Interviewer: What is the target, and where is the site?

Designer: It is UPF0102 protein LBMAG36_08470 from the Bacteroidota/Chlorobiota group, or possibly one domain of it. The site spans a helix and an exposed strand edge, which pairs with the third strand of a 91-residue minibinder. Every structure and binding outcome here comes from computation, not experiment.

Interviewer: The target sequence is: MENNRDIGYKAEKIASDFLESLGYSIIQKNFHFGKYGEIDIICDDNNTLVFVEVKYRNTSNYGTPESSITQKKIKTLRRAAEGFLYIRKISDKECRFDVIAIDFADGAQCIRHLKCAF

The starting binder is: MSAAERAREILREFIGDLDPEARRLIERLLENPRVLERFERHLDKPPKIIPVGRDPDSGERRYVLYFEGENEILAVLLSPEEARIVERSPR

Predicted structure:
């Protein structure tokens, strides 16, 4: 069984490859805005700027891919996204937040992509 | 009918014209009812399969098989290398 760090690294790569397969264009990965937060993946979907949180589970837990995210995490994600928009001087652009939840169980890596998760 | 059997039925009809490599990977998935059950609420639309590059070690093609729901997509990464690893022994 692989350790959590190796699987977590794979999870972000799986997520970016999956998003590209859907036709999204990856803009940046692992964006940090000081101590206020970070965003795992920033991409474009048909001129909509998409901020993506990647979640990973290393245990088979049938029927429980987590769709919810804490209010604290939502705050940090929104702050980081605002920081990105400010730094890149982006205004008047459609934005959304997506979650990609990945687990590895029963010999398969399963991906759940939750659009407009918050 | 179980979600796994419903998913299996849909996939058997879907794979008829697929590339032989992709078909073999999906056929292996048909024997994995726990994974198939995850698609329970995403069987109203036909599935799609998309190539996602190649495994850097083996050079073999990888695919994503996915089912679209209303606001989410459920998918499985189909990789020949992971299939062979599982067959020989879990790590």
């Amino acid at each position: 069984m692989e350790n959590n760090r190796d699987i977590g690294y794979k999870a972000e790569k799986i997520a970016s490859d999956f998003l590209e397969s859907l036709g999204y264009s990856i803009i940046q990965k692992n964006f940090h805005f000081g101590k206020y937060g970070e965003i795992d993946i920033i991409c474009d979907d048909n001129n909509t700027l998409v901020f993506v949180e990647v979640k990973y589970r290393n245990t088979s837990n049938y029927g429980t891919p987590e769709s919810s995210i804490t209010q604290k995490k939502i705050k940090t994600l929104r702050r980081a996204a605002e920081g990105f928009l400010y730094i890149r001087k982006i205004s008047d652009k459609e934005c959304r937040f997506d979650v990609i939840a990945i687990d590895f169980a029963d010999g398969a890596q399963c991906i759940r992509h939750l659009k407009c998760a918050f | 009918m179980s979600a796994a059997e419903r998913a299996r039925e849909i996939l058997r009809e879907f794979i008829g014209d697929l590339d032989p490599e992709a078909r073999r990977l999906i056929e292996r998935l048909l024997e994995n009812p726990r994974v198939l059950e995850r698609f329970e609420r995403h069987l109203d639309k036909p599935p799609k399969i998309i190539p996602v590059g190649r495994d850097p070690d083996s050079g073999e093609r990888r695919y994503v098989l996915y089912f679209e729901g209303e606001n989410e997509i459920l998918a499985v990464l189909l990789s020949p290398e992971e299939a062979r690893i599982v067959e020989r022994s879990p790590r």

Each substitution goes into the parent, the best binder so far. Val64, in binder strand 2, rests against target Phe18. What's valine 64 to threonine likely to do to binding?

Designer: Likely diminish it greatly. No reliable pose emerges. Threonine has a similar shape, but its hydroxyl probably suits the aromatic ring poorly.

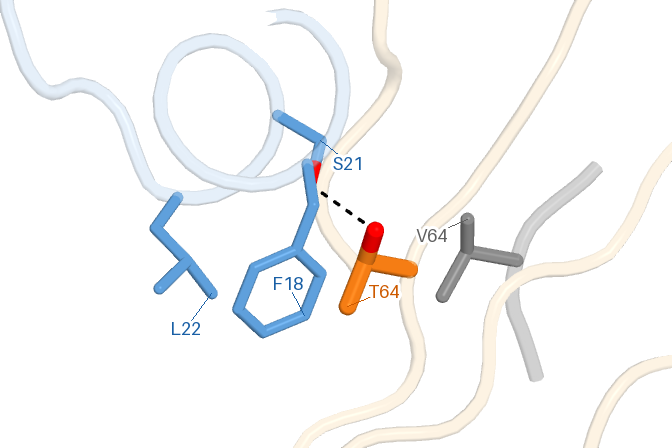
Valine 64 to threonine, with the old side chain gray, the new one orange, and target Phe18, Ser21 and Leu22 blue. Dashes in these pictures mark polar contacts in a single prediction; the text follows the consensus of the predictions, so the two can differ.

Interviewer: Leu74, in strand 3, lies against target Arg112. Does leucine 74 to valine leave binding intact?

Designer: No, predicted binding suffers badly, and the pose is uncertain. Valine may be too short to cover the arginine's hydrocarbon stem.

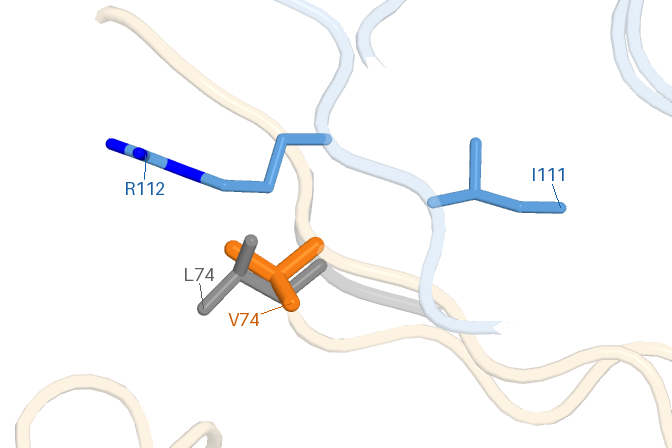
Leucine 74 to valine, with target Ile111 and Arg112.

Interviewer: Asn32, in a binder loop, hydrogen-bonds to the backbone of target Asp106. Is the asparagine 32 to leucine variant worse at binding than the parent?

Designer: Yes, it's predicted to be far worse, with no dependable placement. Leucine's side chain cannot make that bond, which this parent may need.

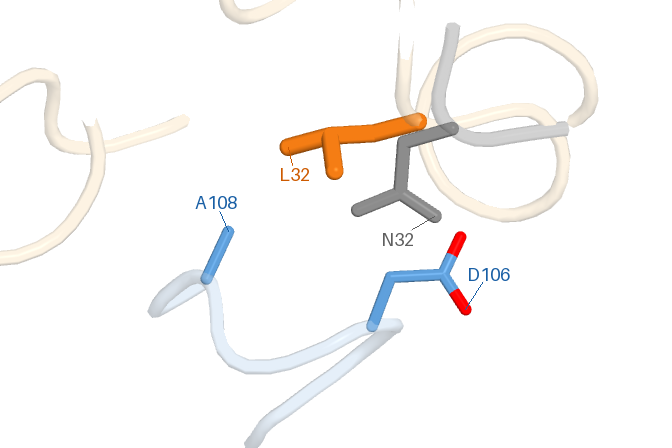
Asparagine 32 to leucine, with target Asp106 and Ala108.

Interviewer: Ile73, in strand 3, touches target Phe18 and Leu22 and pairs backbones with His113. What should isoleucine 73 to valine do?

Designer: Likely weaken binding sharply. The complex is unresolved, but losing a carbon plausibly leaves that hydrophobic patch underfilled.

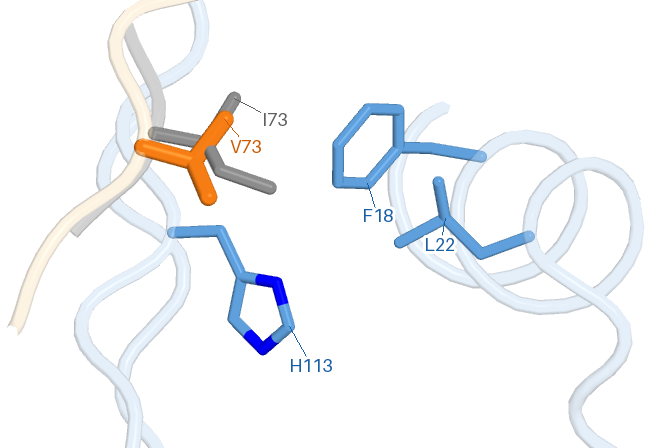
Isoleucine 73 to valine, with target Phe18, Leu22 and His113.

Interviewer: Further along, Leu77 contacts target Ile14 and Gln109, pairing backbones with the latter. Does leucine 77 to threonine preserve binding?

Designer: No, it's expected to impair it severely. There is no trustworthy pose; a smaller, polar residue presumably sacrifices packing.

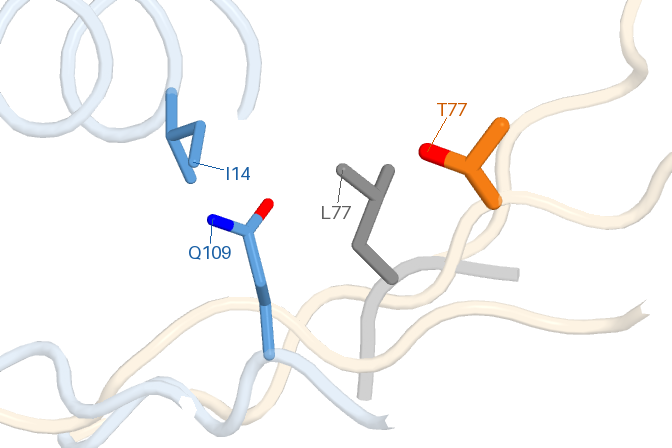
Leucine 77 to threonine, overlaid on the parent's pose, with target Ile14 and Gln109.

Interviewer: In the same strand, Ala75 shares a backbone hydrogen bond with target Ile111. Is alanine 75 to methionine worse than the parent?

Designer: Yes, far worse in predicted binding, without a clear pose. Methionine may be too bulky to let the strands meet.

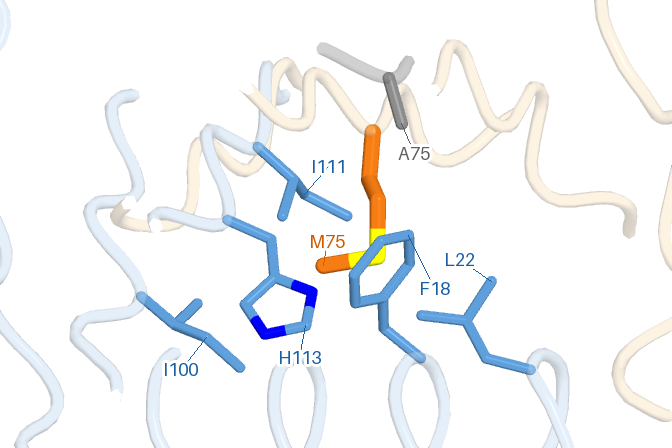
Alanine 75 to methionine, overlaid on the parent's pose, with target Phe18, Leu22, Ile100, Ile111 and His113.

Interviewer: Back at Ile73, against target Phe18 and Leu22, what's isoleucine 73 to glutamate likely to do?

Designer: Likely cut binding drastically, leaving the placement uncertain. Burying a charge is costly, and together with valine this suggests a need for both bulk and hydrophobicity.

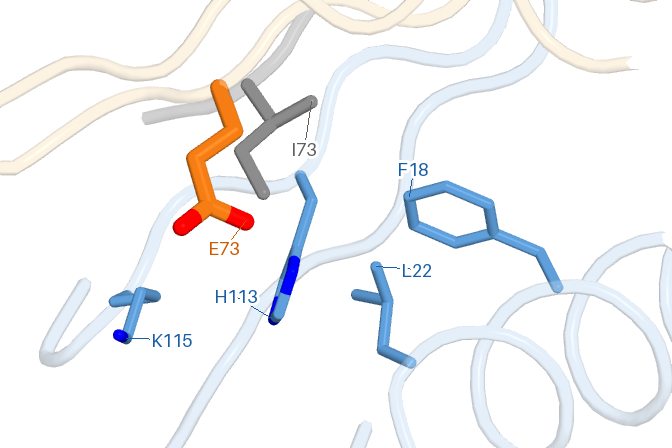
Isoleucine 73 to glutamate, with target Phe18, Leu22, His113 and Lys115.

Interviewer: Glu82, in binder helix 4, grazes target Phe104 and Gln109. Does glutamate 82 to glutamine leave binding intact?

Designer: No, it impairs predicted binding, and no firm pose results. The charge may matter, though such faint contacts don't explain why.

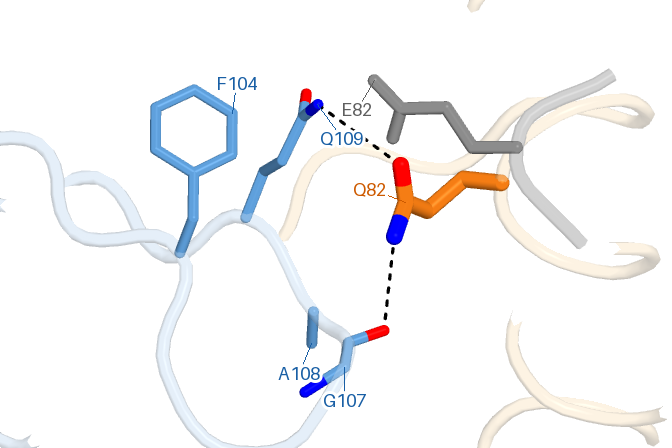
Glutamate 82 to glutamine, with target Phe104, Gly107, Ala108 and Gln109.

Interviewer: Glu37, in binder helix 3, has no consistent target contact. Is glutamate 37 to glutamine worse than the parent?

Designer: Yes, modelled binding is far worse, and the pose is doubtful. Contacts offer no explanation; perhaps the glutamate stabilizes the binder itself.

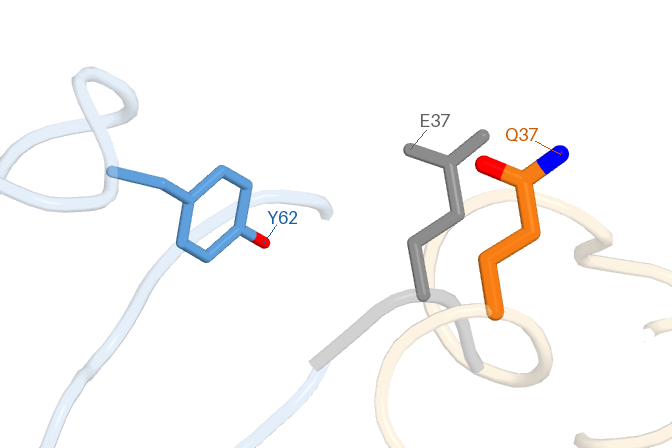
Glutamate 37 to glutamine, with target Tyr62.

Interviewer: Returning to Glu82, just brushing target Phe104 and Gln109, what should glutamate 82 to lysine do?

Designer: Likely diminish binding, with no settled pose. Both substitutions here remove a negative charge, which may be the common cause.

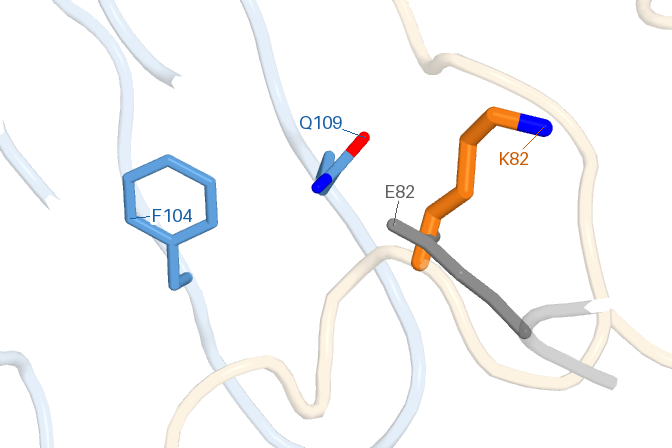
Glutamate 82 to lysine, with target Phe104 and Gln109.

Interviewer: And at Glu37, with no regular target partner, does glutamate 37 to proline preserve binding?

Designer: No, computed binding falls steeply, and the arrangement is unclear. Proline may disrupt the helix, although glutamine's result suggests that losing glutamate is enough.

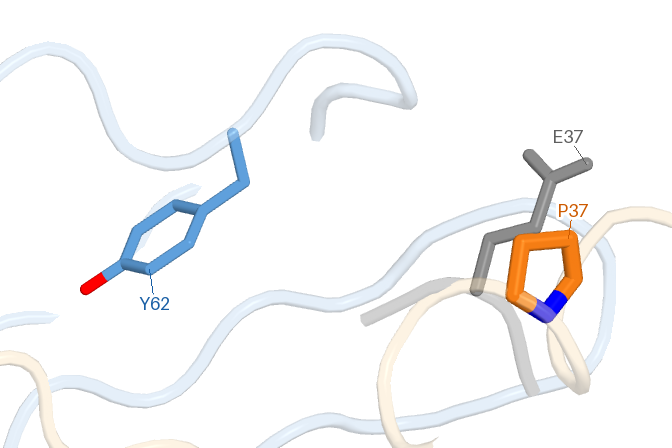
Glutamate 37 to proline, with target Tyr62.

Interviewer: Ile85, in binder helix 4, also lacks a lasting target contact. Is isoleucine 85 to alanine worse than the parent?

Designer: No, it's predicted to bind better, and becomes the parent. Ala85 has no steady contact either, but binder Val52 now meets target Phe18. Binder Val35 and Ile50 lose their packing against target Ala108 and Ser21, and binder Arg62 no longer sits near the like charge of target Lys13. The smaller side chain may let the binder resettle.

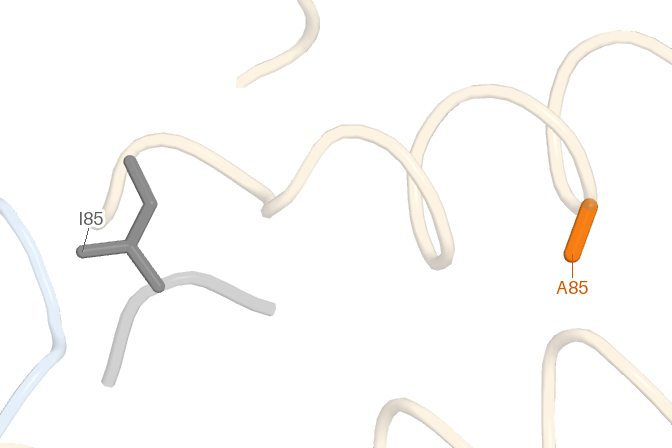
Isoleucine 85 to alanine, with the old binder overlaid on the new pose and no target residue close enough to draw.

Interviewer: Val52, in strand 1, now lies against target Asp17 and Phe18. What's valine 52 to lysine likely to do?

Designer: Likely reduce binding greatly, with no convincing pose. Lysine could in principle pair with the aspartate, but compact packing against the ring seems more important.

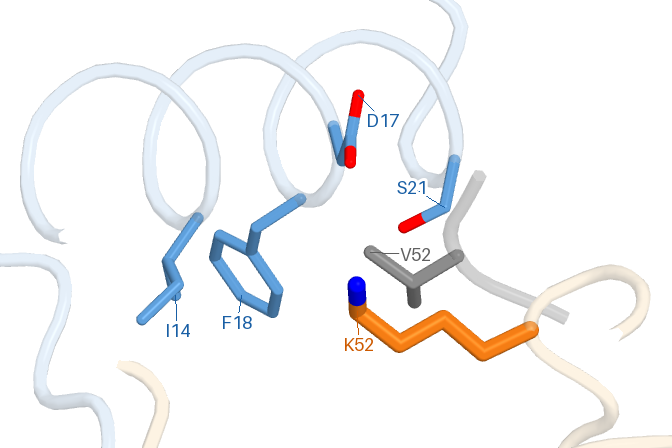
Valine 52 to lysine, with target Ile14, Asp17, Phe18 and Ser21.

Interviewer: Its neighbor Pro51 scarcely reaches target Ser21. Does proline 51 to asparagine leave binding intact?

Designer: No, the predicted loss is large, and the placement is unreliable. That marginal contact can't account for it; proline's rigidity may shape the strand.

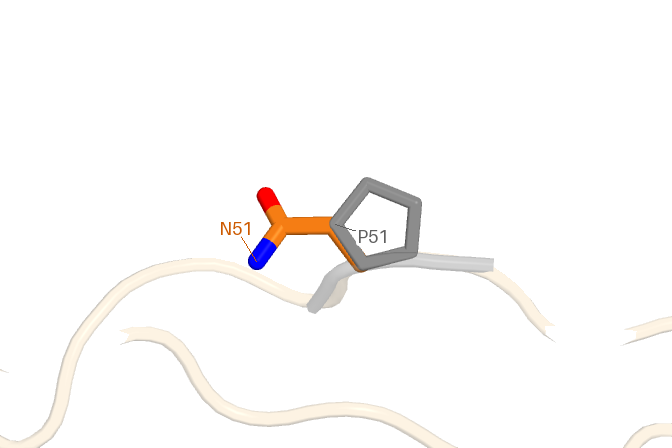
Proline 51 to asparagine, with no target residue close enough to draw.

Interviewer: Next to it, Ile50 lightly touches target Ser21 and Leu22. Is isoleucine 50 to glutamine worse than the parent?

Designer: No, modelled binding is better, so this becomes the parent, retaining Ala85. Gln50 fits against target Ser21 and hydrogen-bonds to both its side chain and backbone. An amide probably suits this polar spot better than a hydrocarbon.

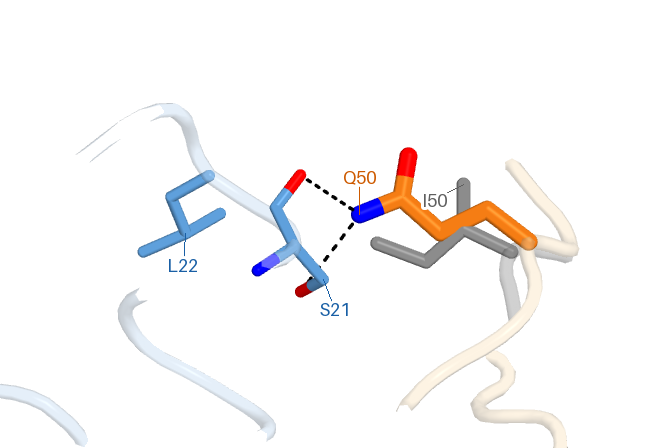
Isoleucine 50 to glutamine, with target Ser21 and Leu22.

Interviewer: Val76, in strand 3, skims target Ala108, Gln109 and Cys110. What should valine 76 to leucine do?

Designer: Likely diminish binding. Leucine keeps those faint contacts, but binder Asn32 loses its bond to target Asp106. The extra bulk may nudge that loop.

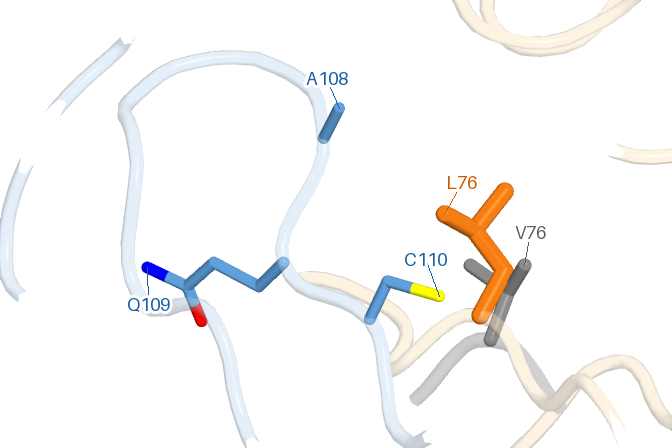
Valine 76 to leucine, with target Ala108, Gln109 and Cys110.

Interviewer: Glu72, also in strand 3, forms a salt bridge with target Arg112 and touches Leu114. Does glutamate 72 to threonine preserve binding?

Designer: No, it's expected to impair it heavily. Threonine still touches Leu114, but the salt bridge goes, as does binder Asn32's bond. The lost charge pair is the likeliest cause.

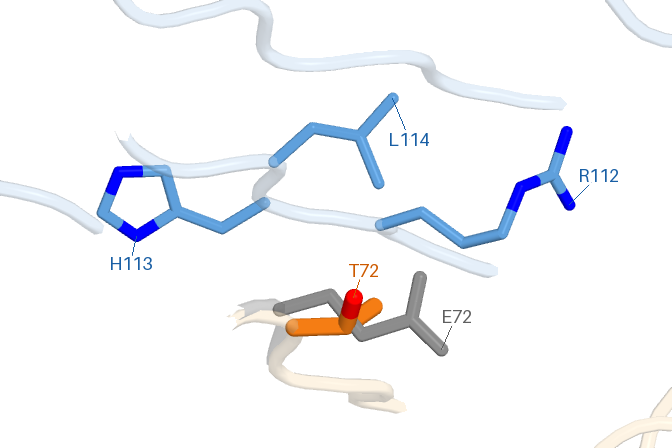
Glutamate 72 to threonine, with target Arg112, His113 and Leu114.

Interviewer: In this parent, Leu77 leans on target Gln109 and pairs with its backbone. Is leucine 77 to glutamate worse?

Designer: Yes, far worse in computed binding. Glutamate keeps the backbone pairing and trades packing for a hydrogen bond to Gln109. Binder Val52 loses target Asp17 and Phe18, and binder Asn32 loses its bond. As with threonine, polarity seems a poor replacement for leucine's packing.

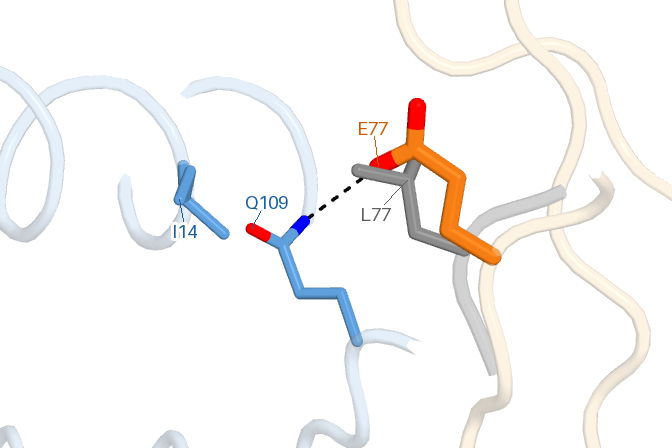
Leucine 77 to glutamate, with target Ile14 and Gln109.

Interviewer: The parent's Asn32 still bonds to the backbone of target Asp106. What's asparagine 32 to leucine likely to do in this background?

Designer: Likely enhance binding, and it is kept. Leu32 lies against Asp106, while binder Arg34 gains packing and a backbone hydrogen bond with that residue. These may repay the lost bond. The same substitution fares badly in the starting binder, so Ala85, Gln50 or both presumably make the difference.

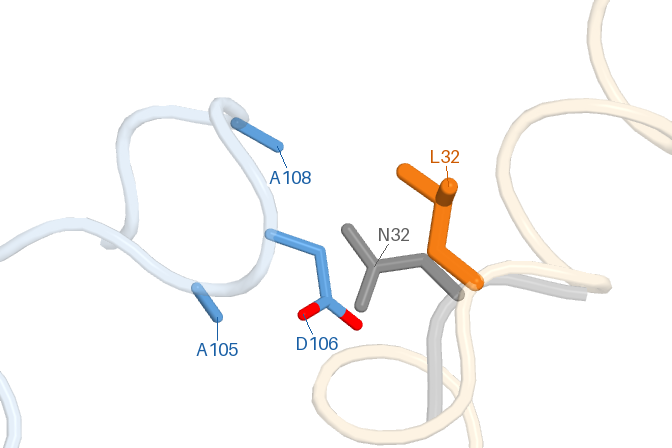
Asparagine 32 to leucine, with target Ala105, Asp106 and Ala108.

Interviewer: Which design comes out best overall?

Designer: The one combining Leu32, Gln50 and Ala85. Its predicted binding is far better than the starting binder's, and its interface is confidently modelled.

Its sequence is: MSAAERAREILREFIGDLDPEARRLIERLLELPRVLERFERHLDKPPKIQPVGRDPDSGERRYVLYFEGENEILAVLLSPEEARAVERSPR

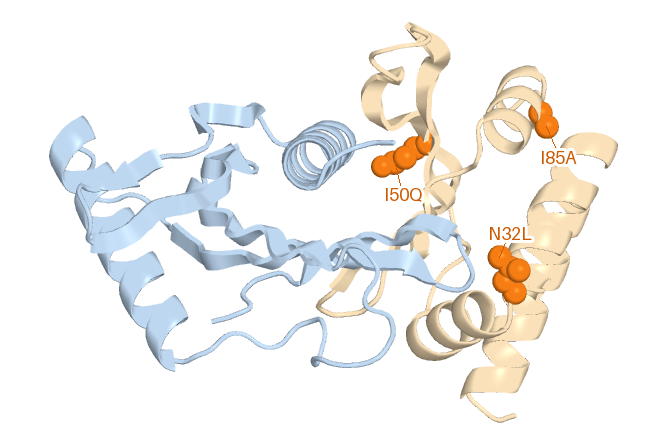
The final complex, with the target pale blue, the binder pale orange, and the substituted side chains Leu32, Gln50 and Ala85 as orange spheres.

Interviewer: So what does this target want from a binder?

Designer: The predictions favor backbone pairing of binder positions 71, 73, 75 and 77 with target Lys115, His113, Ile111 and Gln109. Around that, they favor closely fitted hydrophobic side chains: Val52, Ile73 and a small Ala75 against target Phe18, with Leu74 on target Arg112 and Leu77 on target Gln109.

Polar residues do well with specific partners: binder Glu72 with target Arg112, binder Arg38 with target Asp103, and binder Gln50 with target Ser21. Leu32 against target Asp106 helps once Ala85 and Gln50 are present.

The predictions disfavor polar or charged replacements at binder positions 52, 64, 73 and 77, shortening 73 or 74, and enlarging 75 or 76. They also favor keeping binder Glu37, Pro51 and Glu82, despite their having little or no contact with the target.